The target was a Rap1a immunity protein domain-containing protein from Pseudooceanicola.

Target sequence: MCLRYGICGALLTAALALPASAGSRVYAGDEAAALRCAAEFSYSAHVLSRQGLMSDHHRQVATKTTYYLLEHHVSGSFEDKLGAYEGVLAGMPLDDPDRVRASVLRMAECEKRFLQQRP

Starting nanobody, numbered sequentially along the chain: QVQLVESGGGLVQAGDSLRLSCAASGRTLSEYIMAWFRQAPGKEREFVAAISARGSRTYYADSVRGRFTISKDNAKNTVNLRMNSLKSEDTAIYYCAAGDELGGAYRDKENAYLYWGQGTQVTVSS

Predicted structure:
């Protein structure tokens, strides 16, 4: 429970962070894993599209996968989910080739964990 | 496949207001995070403002916060930048850019944007 002004959901702004919506929320367990997975698909789609290595179709599939994870595997309001997702994504640098390769491996794990039983 | 065209630039006096517009064709702006960047002579291109794909979130560089307002007009498929209290340091070429709808975490990185306009000159004389 928030006890004083400035404690409730508000965070000190980092140089790269947005002012968070009032719905900033900390996730754990399967929900944190789903948030990381949503960010991995979005990160990979962003990097690969910029390099011309991803078709429009595959970019759209990655976007839909990100929304699926946020909708079905992360609880809370859309603002809560978006805030947490953007926080995870902000930690993924666009100019690090090792991070891109790691993201590919993590997407395979995400597929096994969350996506094989899609409705 | 998205074309962006800026308009509304010009020569103004310090303290004046100006409104830039960016018209998009090829795709609706509701699919993209949209941003304005600017480049002064001899300087690197810098982030000015961005608006989320749904239009519900806006972001500003510290140097323009409180003076500039970004907005979308979905009916006209345009994004606008209203610039109040202009200063000589606001002199630059202003560029409209469009990026991935989920790329809000990267909103201030020019390399996060896929499509760019040709730019419109804003000159603020003292």
């Amino acid at each position: 429970m928030c006890l004083r002004y400035g404690i409730c959901g508000a965070l000190l702004t980092a140089a790269l962070a947005l002012p968070a919506s009032a719905g900033s929320r900390v996730y754990a367990g399967d929900e944190a894993a789903a948030l990381r997975c949503a960010a991995e698909f979005s990160y990979s789609a962003h990097v690969l599209s910029r390099q011309g290595l991803m078709s429009d179709h595959h970019r759209q599939v990655a976007t839909k996968t990100t929304y699926y994870l946020l909708e079905h595997h992360v609880s809370g309001s859309f603002e809560d989910k978006l805030g947490a997702y953007e926080g995870v994504l902000a930690g993924m640098p666009l100019d690090d080739p090792d991070r891109v390769r790691a993201s590919v491996l993590r997407m395979a794990e995400c597929e096994k964990r969350f996506l094989q039983q899609r409705p | 496949q998205v074309q962006l065209v800026e308009s509304g630039g010009g020569l103004v006096q310090a303290g004046d207001s100006l409104r830039l517009s960016c018209a998009a064709s090829g795709r609706t702006l509701s699919e993209y995070i949209m941003a304005w960047f600017r480049q002064a002579p001899g300087k690197e291109r810098e982030f000015v403002a961005a608006i989320s794909a749904r239009g519900s979130r806006t972001y500003y560089a510290d140097s323009v916060r409180g003076r500039f307002t970004i907005s979308k007009d979905n009916a006209k498929n345009t994004v606008n930048l209203r610039m109040n209290s202009l200063k000589s340091e606001d002199t630059a070429i202003y560029y409209c850019a469009a990026g991935d709808e989920l790329g809000g975490a990267y909103r201030d990185k020019e390399n996060a944007y896929l499509y760019w306009g040709q730019g419109t000159q804003v000159t603020v004389s003292s």

All structures and effects on binding below were computed predictions, presumably reasonable but never measured.

## Mutant 1: Y59S

Y59S, in CDR2, ranked about the same as the starting design, which remained the running best. The binder's Tyr59 had only grazed target Glu86, and serine made no lasting contact. The aromatic ring apparently contributed little to the interface.

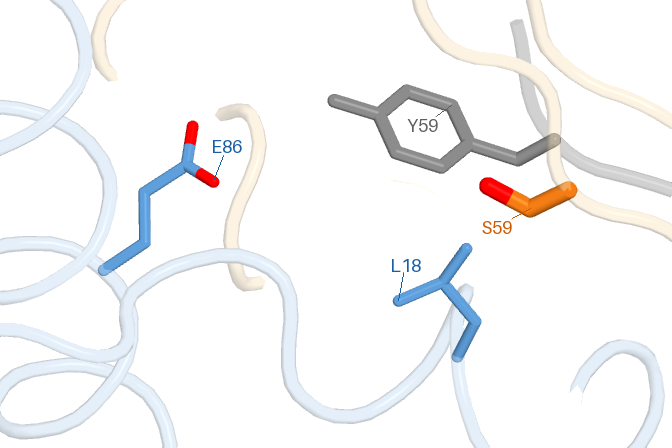
Y59S with target Leu18 and Glu86, showing the old side chain in gray, the new one in orange and target residues in blue. Dashes in these pictures mark polar contacts in a single prediction; some don't hold up in repeat predictions, and the text doesn't count them.

## Mutant 2: Y106I

Y106I, in CDR3, gave a poorer predicted binder and was dropped. The binder's Tyr106 had rested against target His46, Leu89 and Leu94 and hydrogen-bonded to the backbone of Leu89 and Met92. With isoleucine, the nanobody could not be placed confidently. Isoleucine is hydrophobic but shorter and has no hydroxyl, which suggested that a greasy side chain alone was not enough.

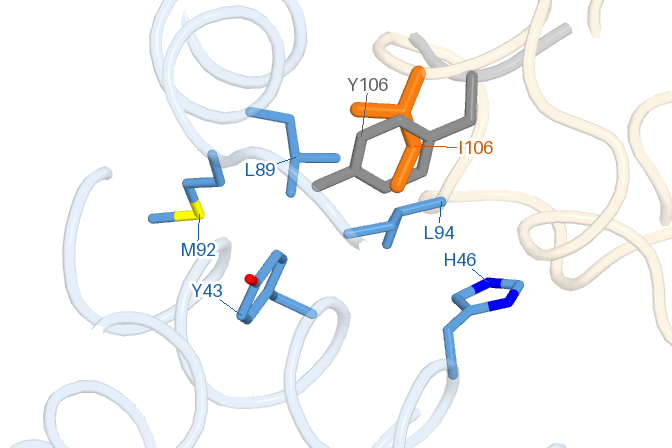
Y106I with target Tyr43, His46, Leu89, Met92 and Leu94.

## Mutant 3: L102D

With L102D in CDR3, the design ranked lower than the running best and was discarded. The binder's Leu102 had nestled against target Thr66, Tyr67 and Tyr85, with a backbone hydrogen bond to Tyr85. The aspartate mutant had no reliable pose. A charged group was probably a poor substitute for leucine against these largely aromatic surfaces.

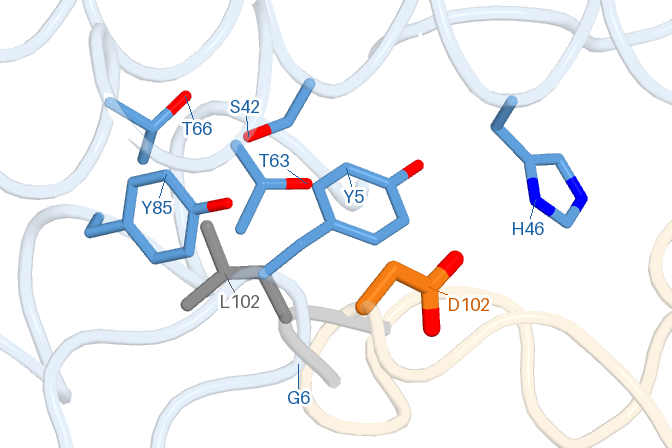
L102D with target residues including Thr63, Thr66 and Tyr85.

## Mutant 4: R57S

The CDR2 change R57S was inferior by the score and was not kept. The binder's Arg57 had lain against target Leu82 and formed a salt bridge with Glu86, whereas the serine mutant's placement was uncertain. Serine lacks both the reach and the positive charge that likely suited this acidic part of the target.

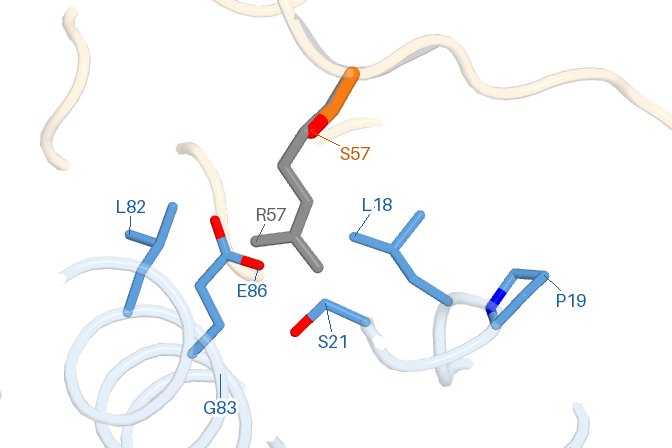
R57S laid onto the earlier design's pose, with target residues including Leu82, Gly83 and Glu86.

## Mutant 5: Y106D

Y106D ranked worse, leaving the running best unchanged. No dependable pose emerged to replace the binder tyrosine's packing and hydrogen bonds around target Leu89, Met92 and Leu94. Aspartate is short and negative, so it could presumably neither cover the leucines nor donate a hydrogen bond to a backbone carbonyl.

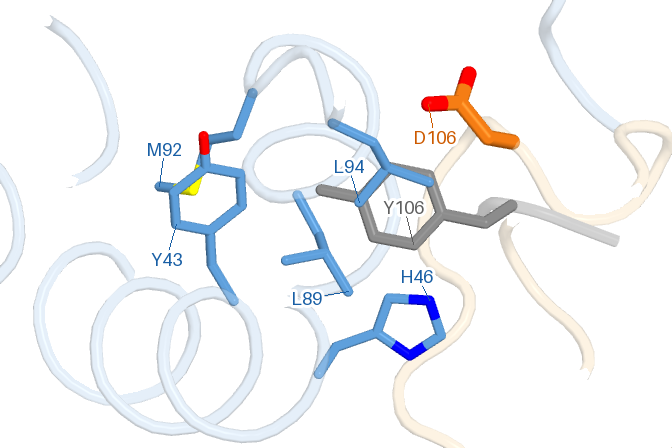
Y106D laid onto the earlier design's pose, with target Tyr43, His46, Leu89, Met92 and Leu94.

## Mutant 6: A112P

A112P, in CDR3, produced a poorer predicted binder and was set aside. The backbone of the binder's Ala112 had hydrogen-bonded to target His46, and the proline mutant could not be positioned with confidence. Proline has no amide hydrogen and restricts the backbone, so it may have disturbed that bond or the shape of the loop.

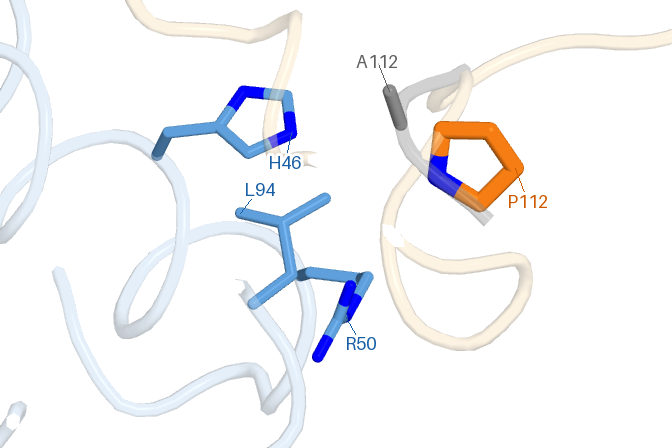
A112P laid onto the earlier design's pose, with target His46, Arg50 and Leu94.

## Mutant 7: N111D

N111D, in CDR3, ranked level with the running best and was not adopted. The binder's Asn111 had leaned on target Arg50 and hydrogen-bonded to it through the backbone. Aspartate might seem a natural partner for arginine, but the mutant's pose was too uncertain to show any such pairing. The contacts did not explain the tie.

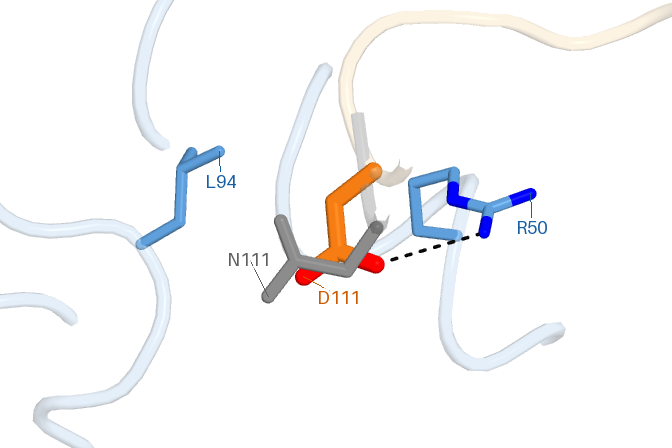
N111D with target Arg50 and Leu94.

## Mutant 8: R54G, R57K, L102K, A105V

Combining R54G and R57K in CDR2 with L102K and A105V in CDR3 gave a lower-ranking mutant, which was dropped. The binder's Arg54 had touched target Phe78, Arg57 had paired with Glu86, Leu102 had sat against Tyr67 and Tyr85, and Ala105 had fitted against Glu86, Leu89 and Ala90. No trustworthy pose remained. A charge at 102 or crowding at 105 could have contributed, but no single change could be blamed.

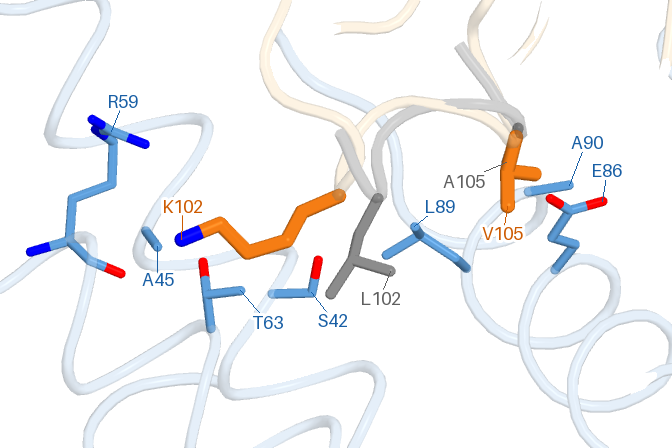
L102K and A105V laid onto the earlier design's pose, with target residues including Thr63, Glu86, Leu89 and Ala90.

## Mutant 9: G103L

G103L, in CDR3, made a far better predicted binder and became the running best. The binder's Gly103 had made no lasting contact, whereas leucine settled against target His46. The binder's Tyr106 gave up its own contact with that histidine, and Asn111 gained a backbone hydrogen bond to it. Leucine probably supplied nonpolar surface where glycine had left a gap, and it may also have steadied the loop.

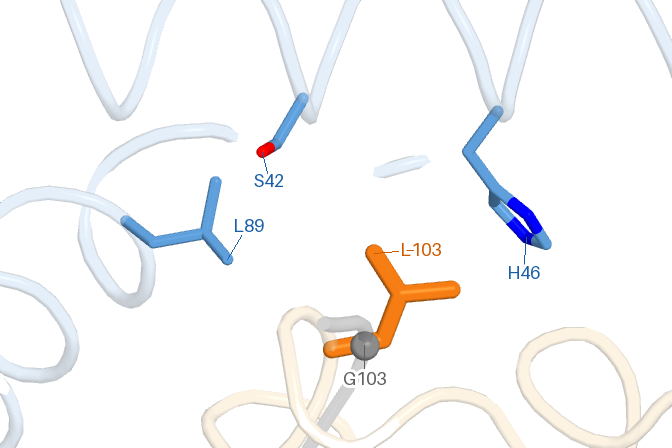
G103L with target Ser42, His46 and Leu89.

## Mutant 10: G104N

G104N, in CDR3, ranked neither better nor worse and was not carried forward. Glycine and asparagine both only brushed target Glu86, but the pose shifted. The binder's Arg54 left target Phe78, and its Arg57 and Ala105 lost their contacts with Glu86. In exchange, the binder's Leu114 met target His46, and its Arg27 formed a salt bridge with target Asp56 while approaching the like-charged Arg59. The gains and losses may have cancelled.

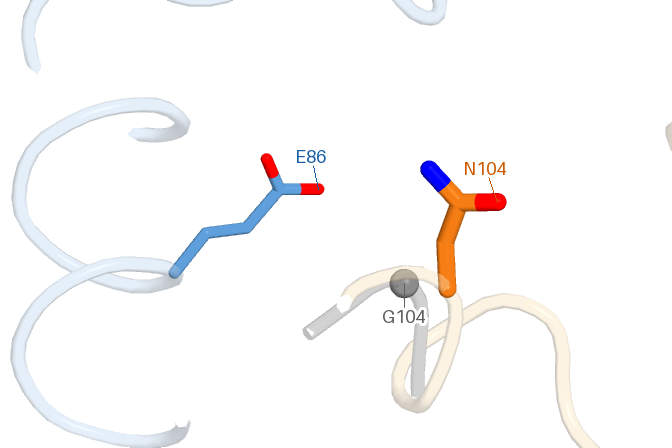
G104N with target Glu86.

## Mutant 11: D100E

The CDR3 change D100E ranked higher and took over as the running best, with Leu103 retained. The binder's Asp100 had no persistent partner, but glutamate formed a salt bridge with target Arg59. The neighbouring binder residue Glu101 also came to rest on target Phe78. Since the charge was unchanged, the extra methylene probably helped by bringing the carboxylate within reach of the arginine.

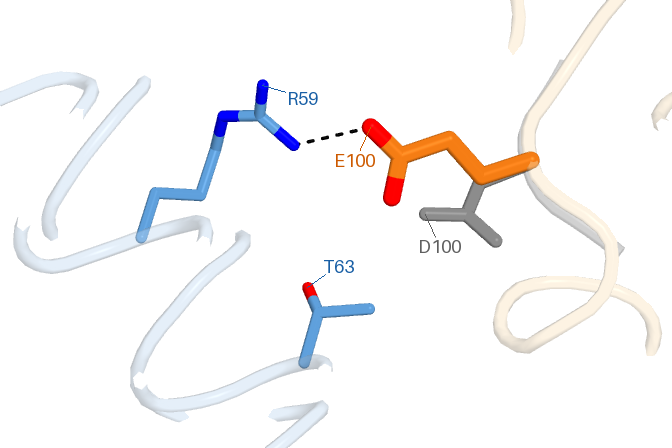
D100E with target Arg59 and Thr63.

## Mutant 12: R57L, Y59N, E100I, Y106F

Together, R57L, Y59N, E100I and Y106F were far inferior by the score, and none was kept. In the running best, the binder's Arg57 had paired with target Glu79 and Glu86, its Tyr59 had skimmed Glu86, and its Glu100 had paired with target Arg59. Its Tyr106 had hydrogen-bonded to the backbone of target Leu89 and Met92. The mutant had no credible pose. Removing the charges and the Tyr106 hydroxyl at once was a plausible cause, though their separate effects were unknown.

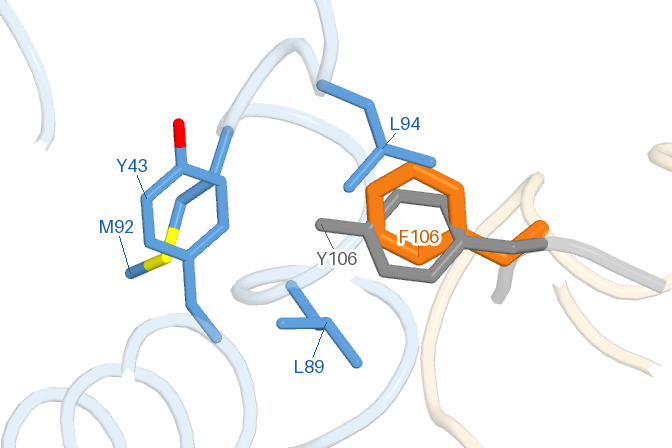
Y106F laid onto the earlier design's pose, with target Tyr43, Leu89, Met92 and Leu94.

## Mutant 13: Y106W

Y106W ranked far below the running best and was discarded. Tryptophan still lay against target Leu89 and Leu94 and added contacts with Tyr43 and Met92, but it lacked tyrosine's hydrogen bonds to the Leu89 and Met92 backbone. The binder's Arg57 also lost its salt bridge with target Glu79. Broader packing apparently could not make up for a well-placed hydroxyl.

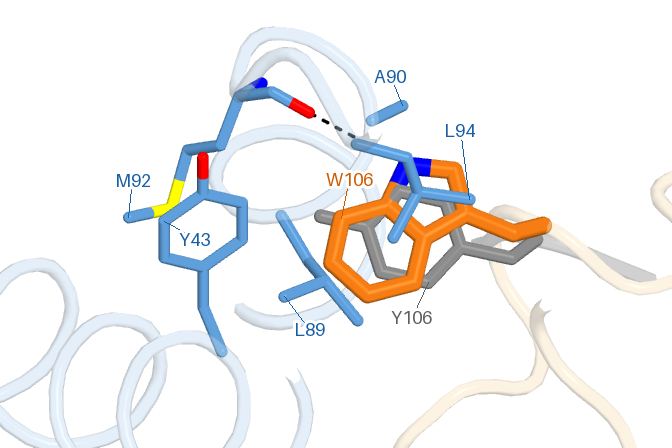
Y106W with target Tyr43, Leu89, Ala90, Met92 and Leu94.

## Mutant 14: L29I, G99Q, A112G, L114D

L29I in CDR1, joined by G99Q, A112G and L114D in CDR3, gave a better predicted binder, and all were carried into the new running best. Binder positions 29 and 99 had no steady contact before or after. Ala112 had lightly touched target His46, and glycine did the same while also grazing Leu94. Leu114 had no regular partner, whereas aspartate formed a salt bridge with target Arg50.

Elsewhere, the binder's Arg107 paired with target Glu86 and its Asn111 settled on Leu94, while its Ser56 lost a hydrogen bond to Glu79. The new salt bridges offered a likely explanation, but no change was tested alone.

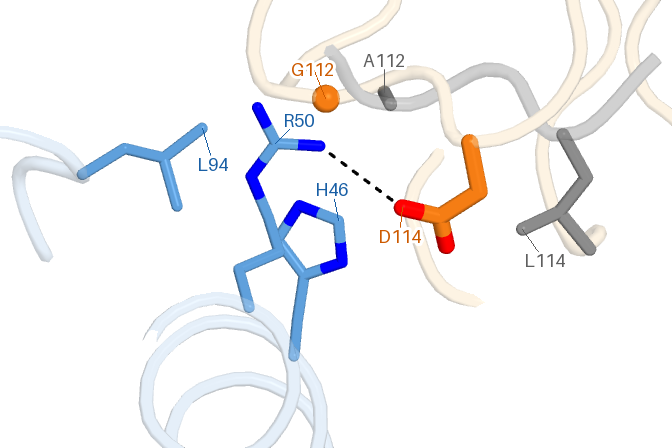
A112G and L114D with target His46, Arg50 and Leu94.

## Mutant 15: G104A

G104A was comparable to the running best by the score and was not adopted. Like glycine, alanine made only glancing contact with target Glu86. The binder's Leu103 gained contact with target Ser42, but its Arg54 left Phe78 and its Arg107 lost the salt bridge with Glu86. The binder's Glu101 lost a hydrogen bond to target Tyr67 and moved near the like-charged Glu86. These mostly unfavorable shifts did not account for the unchanged rank.

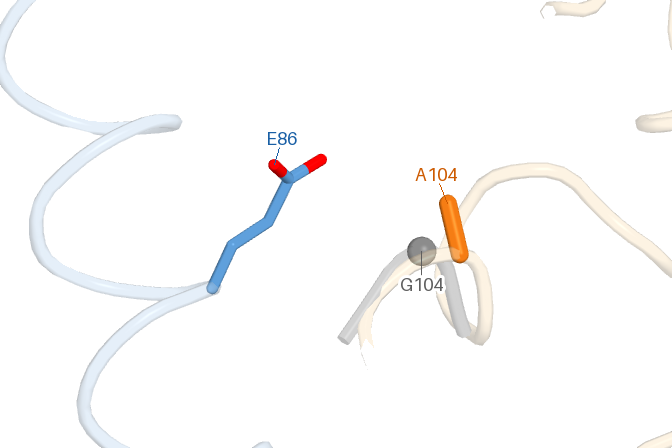
G104A with target Glu86.

## Mutant 16: Y106R

Y106R yielded a much poorer predicted binder, so the running best stood. The binder's tyrosine had covered target Leu89 and Leu94 while bonding to the backbone of Leu89 and Met92, and arginine left the pose unresolved. Arginine can donate hydrogen bonds, but it is flexible and charged. As the other substitutions here suggested, the site seemed to need a rigid ring and a hydroxyl together.

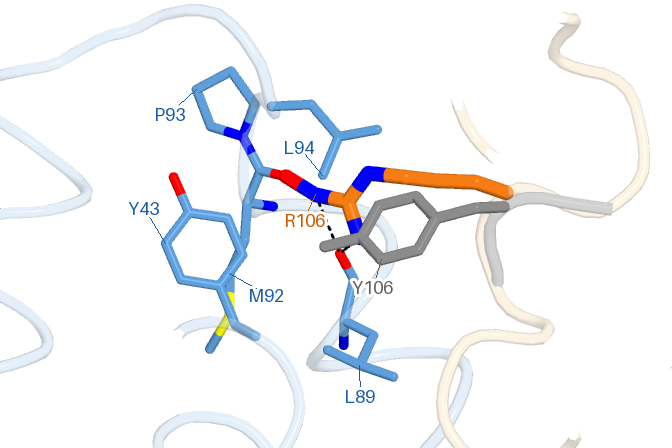
Y106R laid onto the earlier design's pose, with target Tyr43, Leu89, Met92, Pro93 and Leu94.

## Mutant 17: N111D

N111D, made this time on the current running best, ranked far worse and was dropped. The binder's Asn111 had lain against target Leu94, with a backbone hydrogen bond to His46, and the aspartate mutant could not be placed reliably. The same change had been neutral in the starting design, where this residue rested on target Arg50. A negative charge may have been tolerable beside that arginine but costly against a leucine, especially with binder Asp114 now paired to Arg50.

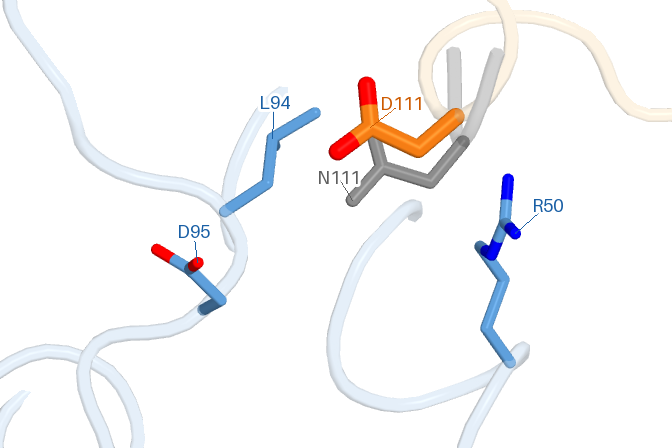
N111D with target Arg50, Leu94 and Asp95.

## The overall best design

Mutant 14 was the overall best and a far better predicted binder than the start, with a confidently modelled interface. It carried L29I, G99Q, D100E, G103L, A112G and L114D.

Final sequence: QVQLVESGGGLVQAGDSLRLSCAASGRTISEYIMAWFRQAPGKEREFVAAISARGSRTYYADSVRGRFTISKDNAKNTVNLRMNSLKSEDTAIYYCAAQEELLGAYRDKENGYDYWGQGTQVTVSS

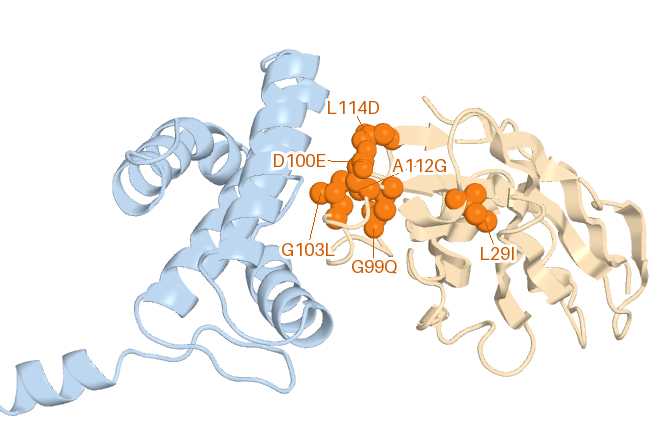
The whole final complex, with the target in pale blue, the binder in pale orange and side chains that differ from the start as orange spheres.

## What the predictions favored

The predictions favored an interface carried mainly by CDR3. Binder position 106 needed tyrosine, covering target Leu89 and Leu94 and hydrogen-bonding to the backbone of Leu89 and Met92. Leucine suited binder position 102, against target Thr66, Tyr67 and Tyr85, and position 103, against His46. The binder's small Ala105 fitted against target Glu86, Leu89 and Ala90, and its neutral Asn111 sat on Leu94. Its Glu101 hydrogen-bonded to target Tyr67 and, along with Arg54, touched Phe78.

Around this core, the favored design matched the target's charges. Binder Arg57 and Arg107 paired with target Glu79 and Glu86, respectively, and binder Asp114 paired with target Arg50, which also bonded to the backbone of binder Tyr113. Glutamate was preferred to aspartate at binder position 100, although its salt bridge with target Arg59 was not among the final design's contacts.

The changes tried alone at binder positions 59 and 104 made little difference. The predictions argued against replacing Tyr106, putting a charge at 102, trading Arg57 for serine, placing proline at 112, or using aspartate at 111 once that residue lay against target Leu94.